The target, a bacterial HPr family phosphocarrier protein: MPVSESVHQSHTRVVEIANEFGLHIRPASVFVKVASEYDSDLIVEKDGNEVAGKSIFGLMSLEAARGSKLHLTARGNDAVDMLERLVSLVECQFQEEA

The starting binder, a nanobody (VHH): EVQLQASGGGLVQAGGSLRLSCAASRSLSDLFFVGWYRQAPGKQRELVASIFSGDDTIYPDSVKGRFAISRDNAENTVYLQMNSLKPEDTAVYYCNTLDFDLREFWGQGTQVTVSS

Predicted starting complex, target first:
């Protein structure tokens, strides 16, 4: 199985923030905690501004309010698995239940 | 499991200063994040200052340059220095924290009133 090419390939997902207060400290912290369970690199982009997706400070600096669209780009062996978890997390508005 | 006591509020004239204190019942080294929020009547609670375990801070533009958050690990206390106060800063101020398991704890509020 030619896994090496998929490891170097970037994968992108677009999500919309639905939380009333946007991507504030608790959602940002939960996002980073989940992302940090994976080895892949993660970049989060909003309106042309890119930040490290495993940085709470970076995520907070995006000032992503309710209705903001975030582009999640990941690269690594577990990139697709990470993105699927993160998309699900955003879509459930950062509920702590699995 | 973490108790927070906010104090230091009061009445102050516009242009004045106050320092709020948030005393924690546990070592600040057990806490990932400590933040100050405020809520005026009929409005939603909003963040005004935060400090992380690595000493990074975040301020919204409305208070940047006027408010400063700091901590004293020996006293298990986080401070909010509020300078150049405006009537718009009138609110109940709350501190909160996240521990490293992302459990959130809130203190009781302290009233800040800025008269014009």
């Amino acid at each position: 199985m030619p896994v090496s090419e998929s490891v170097h390939q970037s994968h992108t997902r677009v999500v919309e923030i639905a939380n009333e207060f946007g991507l504030h400290i608790r959602p940002a912290s939960v996002f980073v905690k989940v992302a940090s369970e994976y080895d892949s690199d993660l970049i989060v982009e909003k309106d042309g501004n890119e930040v490290a997706g495993k940085s709470i400070f970076g995520l907070m600096s995006l000032e992503a309010a309710r209705g903001s669209k975030l582009h999640l780009t990941a690269r690594g062996n577990d990139a697709v698995d990470m993105l699927e978890r993160l998309v699900s997390l955003v879509e459930c508005q950062f509920q702590e239940e699995a | 499991e973490v108790q927070l006591q906010a104090s230091g509020g009061g009445l102050v004239q516009a242009g004045g200063s106050l320092r709020l204190s948030c005393a924690a019942s546990r070592s600040l080294s057990d806490l990932f994040f400590v933040g100050w929020y405020r809520q005026a009547p009929g409005k939603q609670r909003e963040l005004v200052a935060s400090i992380f375990s690595g000493d990074d801070t975040i301020y919204p533009d409305s208070v940047k340059g006027r408010f400063a958050i700091s901590r004293d690990n020996a006293e298990n206390t986080v401070y909010l220095q509020m300078n150049s106060l405006k009537p718009e800063d009138t609110a109940v101020y709350y501190c909160n924290t996240l521990d490293f398991d992302l459990r959130e704890f809130w203190g009781q509020g302290t009233q800040v009133t800025v008269s014009s």

The site combines helical target residues, including Ile25, Ser29, Val30, Lys33, Ile56, Phe57 and Met60, with loop residues such as Glu20 and Phe21. The nanobody, numbered sequentially along its chain, meets it with all three CDR loops and framework residue Gln44. All structures and outcomes here are computed, not measured. Each mutant is built from and compared with the reference, the best design up to that point.

## Mutant 1

The binder's Asp56, in CDR2, rests against the target's Phe57. If I change aspartate 56 to alanine, does predicted binding go down?

No, it rises sharply, and this mutant becomes the reference. Ala56 still touches Phe57, probably suiting the nonpolar ring better than a charged carboxylate does. The binder's Tyr37, Arg45 and Phe52 gain contacts with the target's His24, Phe21 and Phe57, respectively, while its Gln44 leaves Phe21 and its Leu102 leaves Lys33.

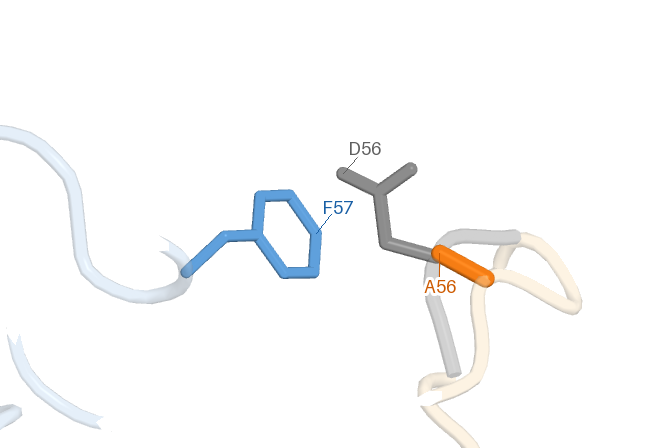
Aspartate 56 to alanine beside the target's Phe57, with the old side chain gray, the new one orange and target residues blue. Each close-up shows one of several predicted models, with close polar atoms joined by dashes; a bond that most other predictions lack is treated as absent in the text.

## Mutant 2

The binder's Phe32, in CDR1, only grazes the target's Ile25, Ser29 and Ile56. What is the verdict on phenylalanine 32 to tyrosine: tighter, looser or the same predicted binding?

Tighter, so the change is carried forward. Tyr32 grazes the same residues, and the binder's Tyr37 gains a hydrogen bond to the backbone of the target's Ile25. Any benefit from the added hydroxyl may be indirect.

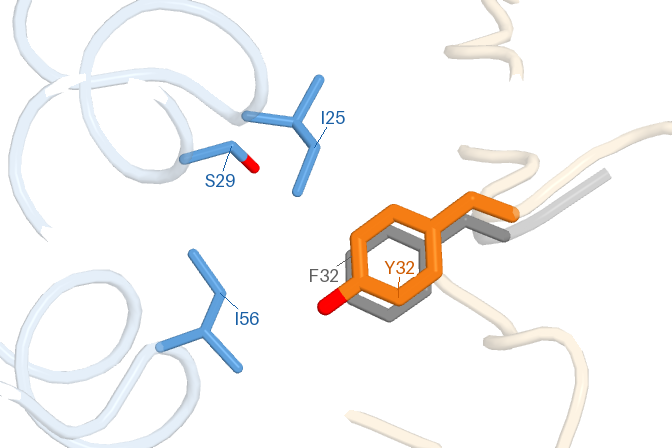
Phenylalanine 32 to tyrosine, with the target's Ile25, Ser29 and Ile56.

## Mutant 3

The binder's Phe33, also in CDR1, lies against the target's Ile25 and Met60. Is the binder with phenylalanine 33 to proline predicted to be weaker or stronger?

Much weaker. Pro33 reaches Ile25 but not Met60. The binder's Tyr32 settles onto the target's Ser29 and Ile56, but its Phe52 loses Ile25 and its Leu102 loses Ser29. Proline probably fills too little space and may also distort the loop.

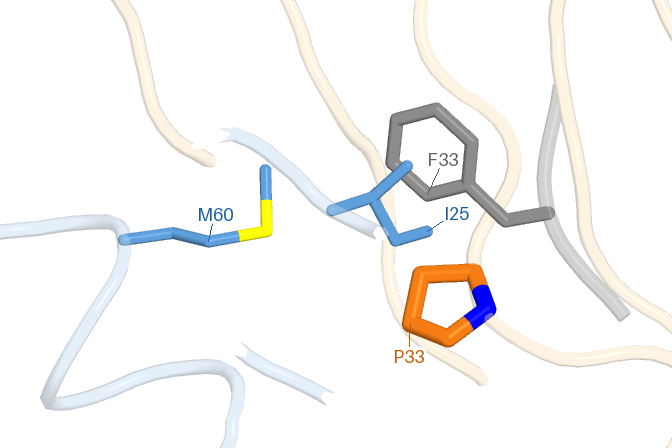
Phenylalanine 33 to proline, with the target's Ile25 and Met60.

## Mutant 4

The reference keeps Phe33 against the target's Ile25 and Met60. Does modelled binding go down with phenylalanine 33 to valine?

Yes, steeply, and no reliable binding pose emerges. Valine is hydrophobic, but likely too short to replace the ring.

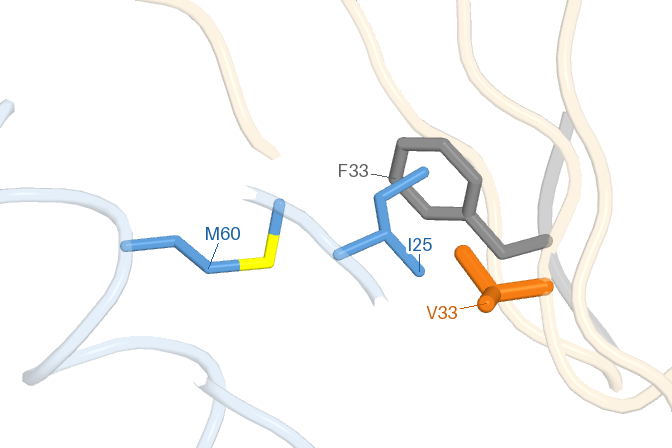
Phenylalanine 33 to valine, with the target's Ile25 and Met60.

## Mutant 5

The binder's Phe52, in CDR2, touches the target's Ile25, Ile56 and Phe57. Does phenylalanine 52 to valine make predicted binding tighter, looser or the same?

Far looser, with no dependable placement on the target. A small branched side chain presumably cannot span three hydrophobic partners as the ring does.

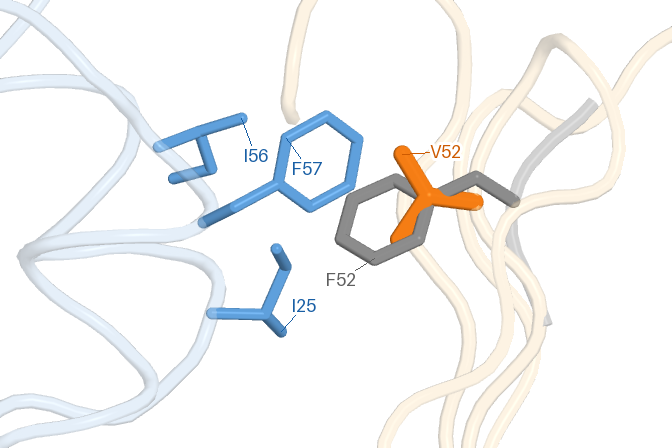
Phenylalanine 52 to valine, laid onto the reference pose, with the target's Ile25, Ile56 and Phe57.

## Mutant 6

Back in CDR1, Phe33 contacts the target's Ile25 and Met60. Weaker or stronger in the prediction: the binder with phenylalanine 33 to isoleucine?

Much weaker, and the pose is uncertain. One more carbon than valine brings no rescue, suggesting that shape matters as well as hydrophobicity.

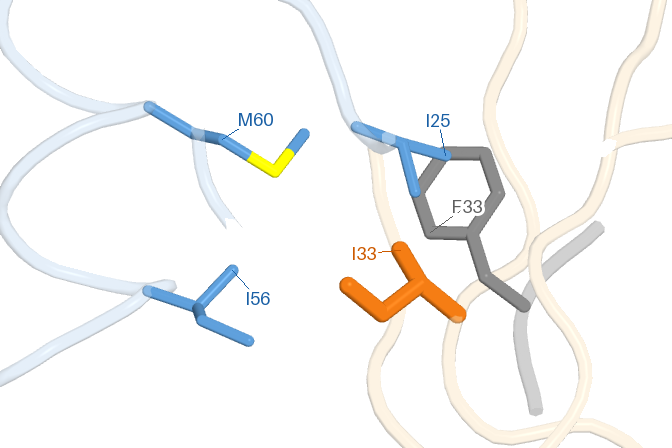
Phenylalanine 33 to isoleucine, with the target's Ile25, Ile56 and Met60.

## Mutant 7

Phe33's target partners, Ile25 and Met60, are both nonpolar. If I change phenylalanine 33 to threonine, does computed binding fall?

Yes, it falls a long way, leaving no trustworthy pose. Threonine is shaped like valine and probably shares its lack of reach.

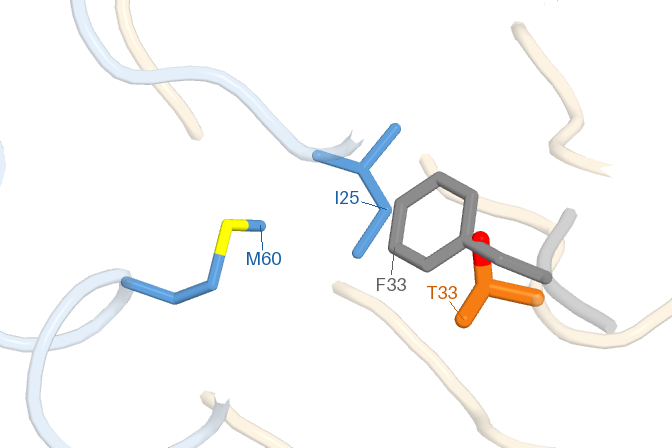
Phenylalanine 33 to threonine, with the target's Ile25 and Met60.

## Mutant 8

Again the binder has Phe33 on the target's Ile25 and Met60. What is the verdict on phenylalanine 33 to tyrosine: is predicted binding tighter, looser or the same?

Tighter, and this becomes the reference. Tyr33 keeps Ile25 and gives up Met60, which the binder's Leu47 now touches. The binder's Glu104 also gains packing against the target's His24. Tyrosine preserves the flat ring, and its hydroxyl may encourage a slightly different seating.

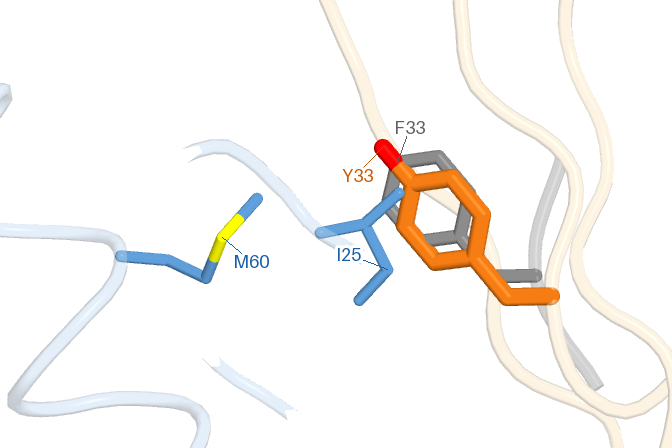
Phenylalanine 33 to tyrosine, with the target's Ile25 and Met60.

## Mutant 9

The binder's Phe52 still bridges the target's Ile25, Ile56 and Phe57. Is phenylalanine 52 to leucine expected to make a weaker or stronger binder?

A far weaker one. Leu52 merely brushes Ile25. The binder's Tyr32 gains packing on the target's Ile56, but its Gln44 loses a hydrogen bond to the backbone of Arg66, and its Glu104 loses packing on His24. Removing the ring seems to unsettle the wider interface.

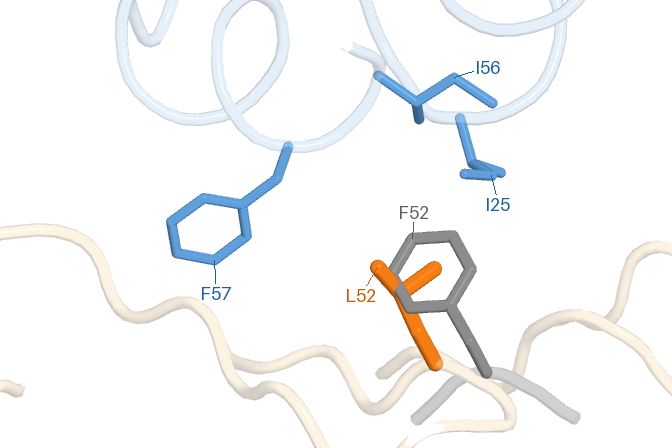
Phenylalanine 52 to leucine, with the target's Ile25, Ile56 and Phe57.

## Mutant 10

With Phe52 on those same three target residues, does phenylalanine 52 to isoleucine lower predicted binding?

Yes, greatly. Ile52 holds Ile56 and Phe57 but misses Ile25. Reaching all three together may take a flat ring.

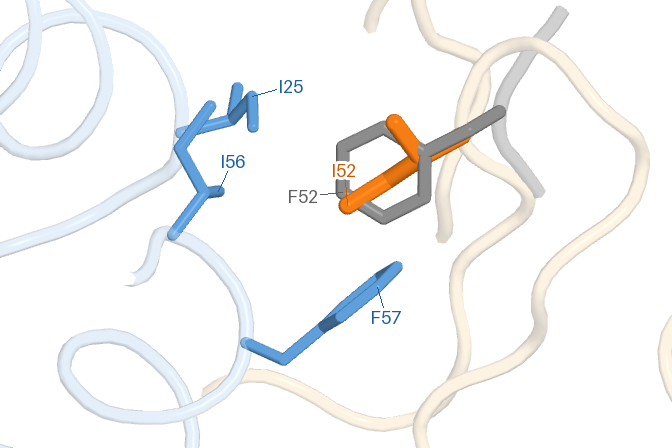
Phenylalanine 52 to isoleucine, with the target's Ile25, Ile56 and Phe57.

## Mutant 11

The binder's Ile58, in CDR2, sits against the target's Phe57 and Met60. Tighter, looser or the same: how is isoleucine 58 to threonine predicted to bind?

Looser. Thr58 retains Phe57 but loses Met60, probably because a shorter, more polar side chain covers less of this greasy surface.

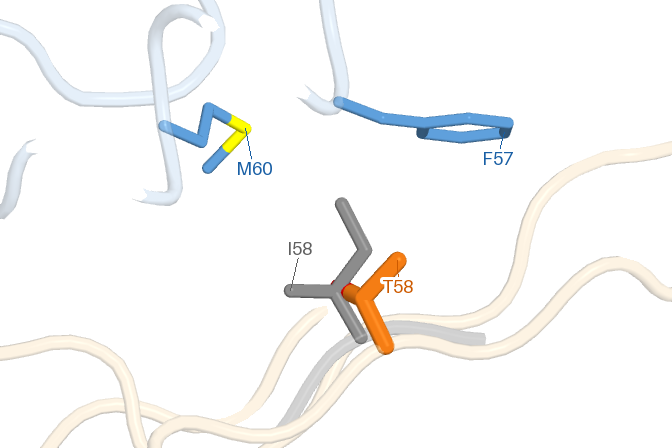
Isoleucine 58 to threonine, with the target's Phe57 and Met60.

## Mutant 12

The binder's Glu104, in CDR3, hydrogen bonds to the target's His24 and lies against both His24 and Arg26. Is modelled binding weaker or stronger with glutamate 104 to glutamine?

Much weaker, with no convincing pose. Glutamine is about the same size but neutral, so the negative charge probably matters beside the histidine and the positive arginine.

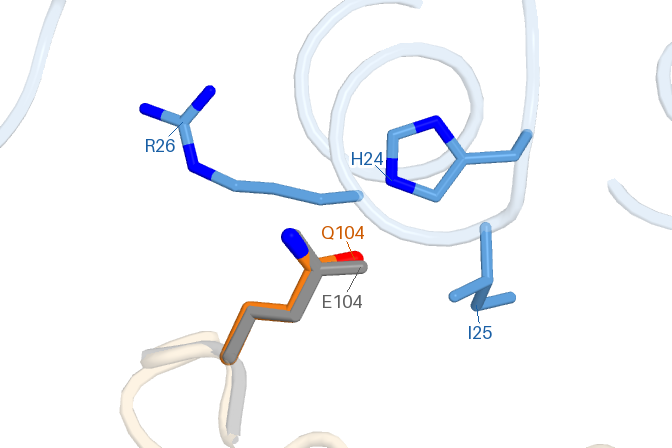
Glutamate 104 to glutamine, laid onto the reference pose, with the target's His24, Ile25 and Arg26.

## Mutant 13

Phe52 of the binder nestles among the target's Ile25, Ile56 and Phe57. If I change phenylalanine 52 to tryptophan, does predicted binding go down?

Yes, it drops sharply, and the binder finds no reliable position. Being aromatic is apparently not enough, as the double ring may be too bulky here.

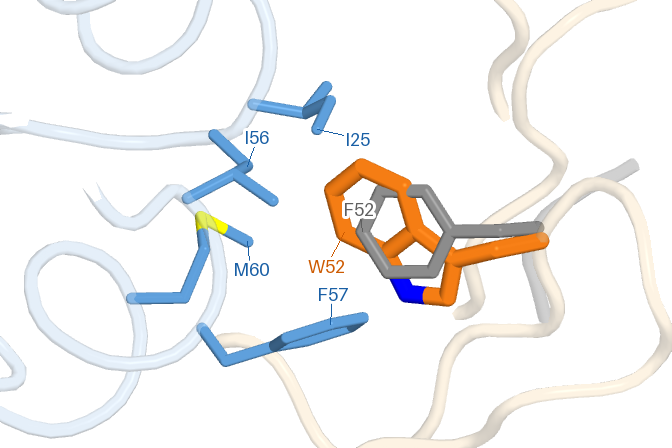
Phenylalanine 52 to tryptophan, laid onto the reference pose, with the target's Ile25, Ile56, Phe57 and Met60.

## Mutant 14

The binder's Tyr32 now makes only glancing contact with the target's Ser29 and Ile56. What is the verdict on tyrosine 32 to asparagine: tighter, looser or the same computed binding?

Far looser. Asn32 has no consistent contact with the target. The loss of such light contacts hardly explains the drop, so the ring may help shape CDR1.

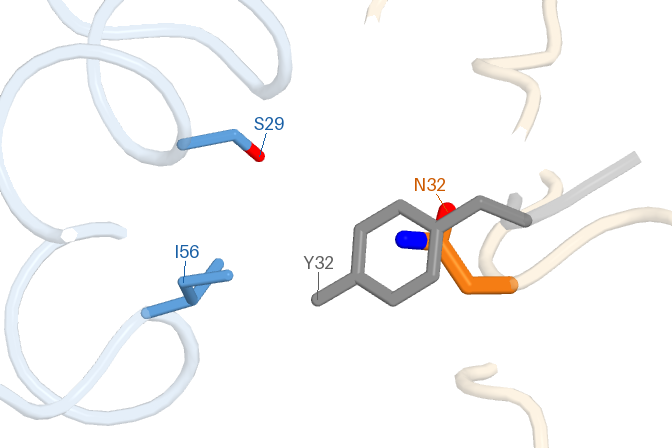
Tyrosine 32 to asparagine, with the target's Ser29 and Ile56.

## Mutant 15

The binder's Tyr33 rests on the target's Ile25. Weaker or stronger, as predicted: the binder with tyrosine 33 to leucine?

Much weaker, without a well-defined pose. Like valine and isoleucine, leucine offers a hydrophobic surface but lacks the aromatic ring this position seems to need.

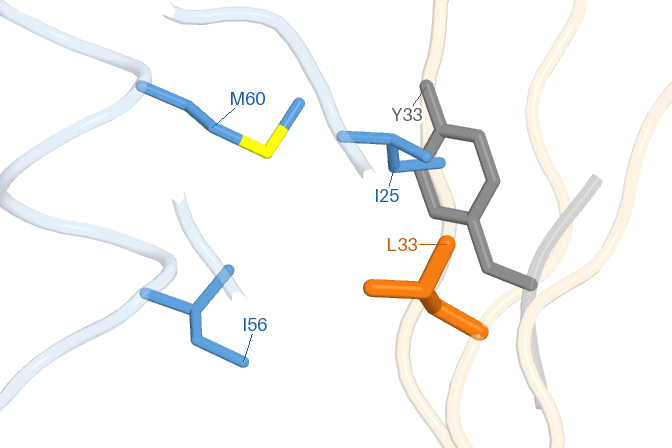
Tyrosine 33 to leucine, with the target's Ile25, Ile56 and Met60.

## Mutant 16

The reference still has Tyr33 on the target's Ile25. Does expected binding go down with tyrosine 33 to tryptophan?

Yes, by a large margin. Trp33 keeps Ile25, but the binder's Leu47 loses the target's Met60, its Glu104 loses packing on His24, and its Gln44 loses the hydrogen bond to the Arg66 backbone. The larger ring may push the binder out of its seating.

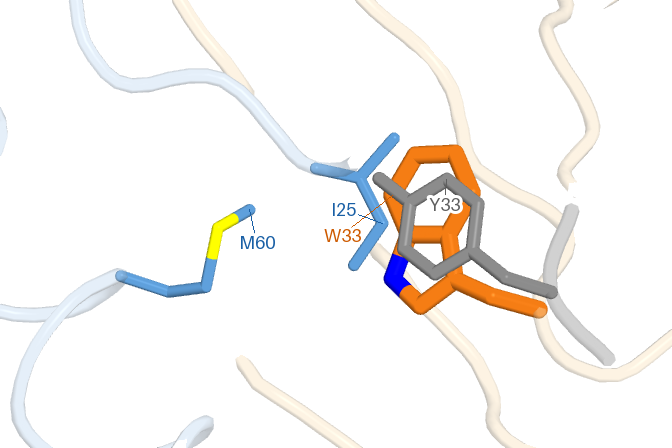
Tyrosine 33 to tryptophan, with the target's Ile25 and Met60.

## The resulting design

The best design overall is mutant 8, which combines aspartate 56 to alanine, phenylalanine 32 to tyrosine and phenylalanine 33 to tyrosine. It is predicted to bind far better than the starting nanobody, with a confidently modelled interface.

Its sequence: EVQLQASGGGLVQAGGSLRLSCAASRSLSDLYYVGWYRQAPGKQRELVASIFSGDATIYPDSVKGRFAISRDNAENTVYLQMNSLKPEDTAVYYCNTLDFDLREFWGQGTQVTVSS

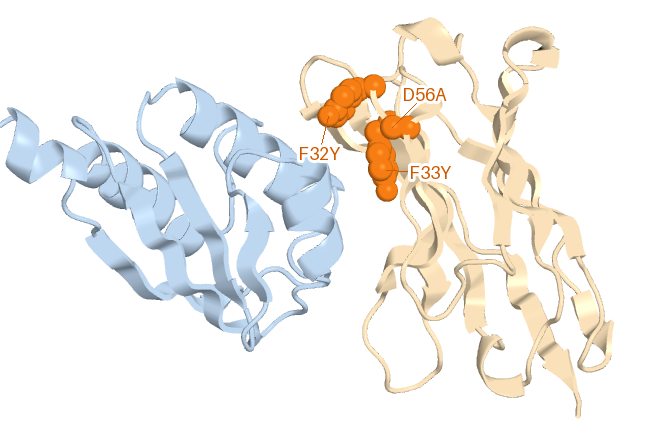
The whole final complex, with the target pale blue, the binder pale orange and the side chains that differ from the start as orange spheres.

## What the target wants

The predictions favor close-fitting cover for the hydrophobic patch formed by the target's Ile25, Ile56, Phe57 and Met60. On the binder, that means phenylalanine at 52 and a single aromatic ring at 33, preferably tyrosine. Alanine is favored over aspartate at 56, and isoleucine over threonine at 58. Tyrosine does best at 32 despite touching the target so lightly, and glutamate at 104 suits the target's His24 and Arg26.

Other binder positions contribute contacts but are untested. In CDR3, Leu98 meets the target's Ile25 and Arg26, and Leu102 its Ser29 and Val30. In the framework, Arg45 and Trp106 touch the target's Phe21 and Leu47 its Met60, while Tyr37 and Gln44 hydrogen bond to the target's backbone at Ile25 and Arg66, respectively.

The predictions argue against nonaromatic side chains or tryptophan at binder positions 33 and 52, against giving up the ring at 32, and against neutralizing the charge at 104.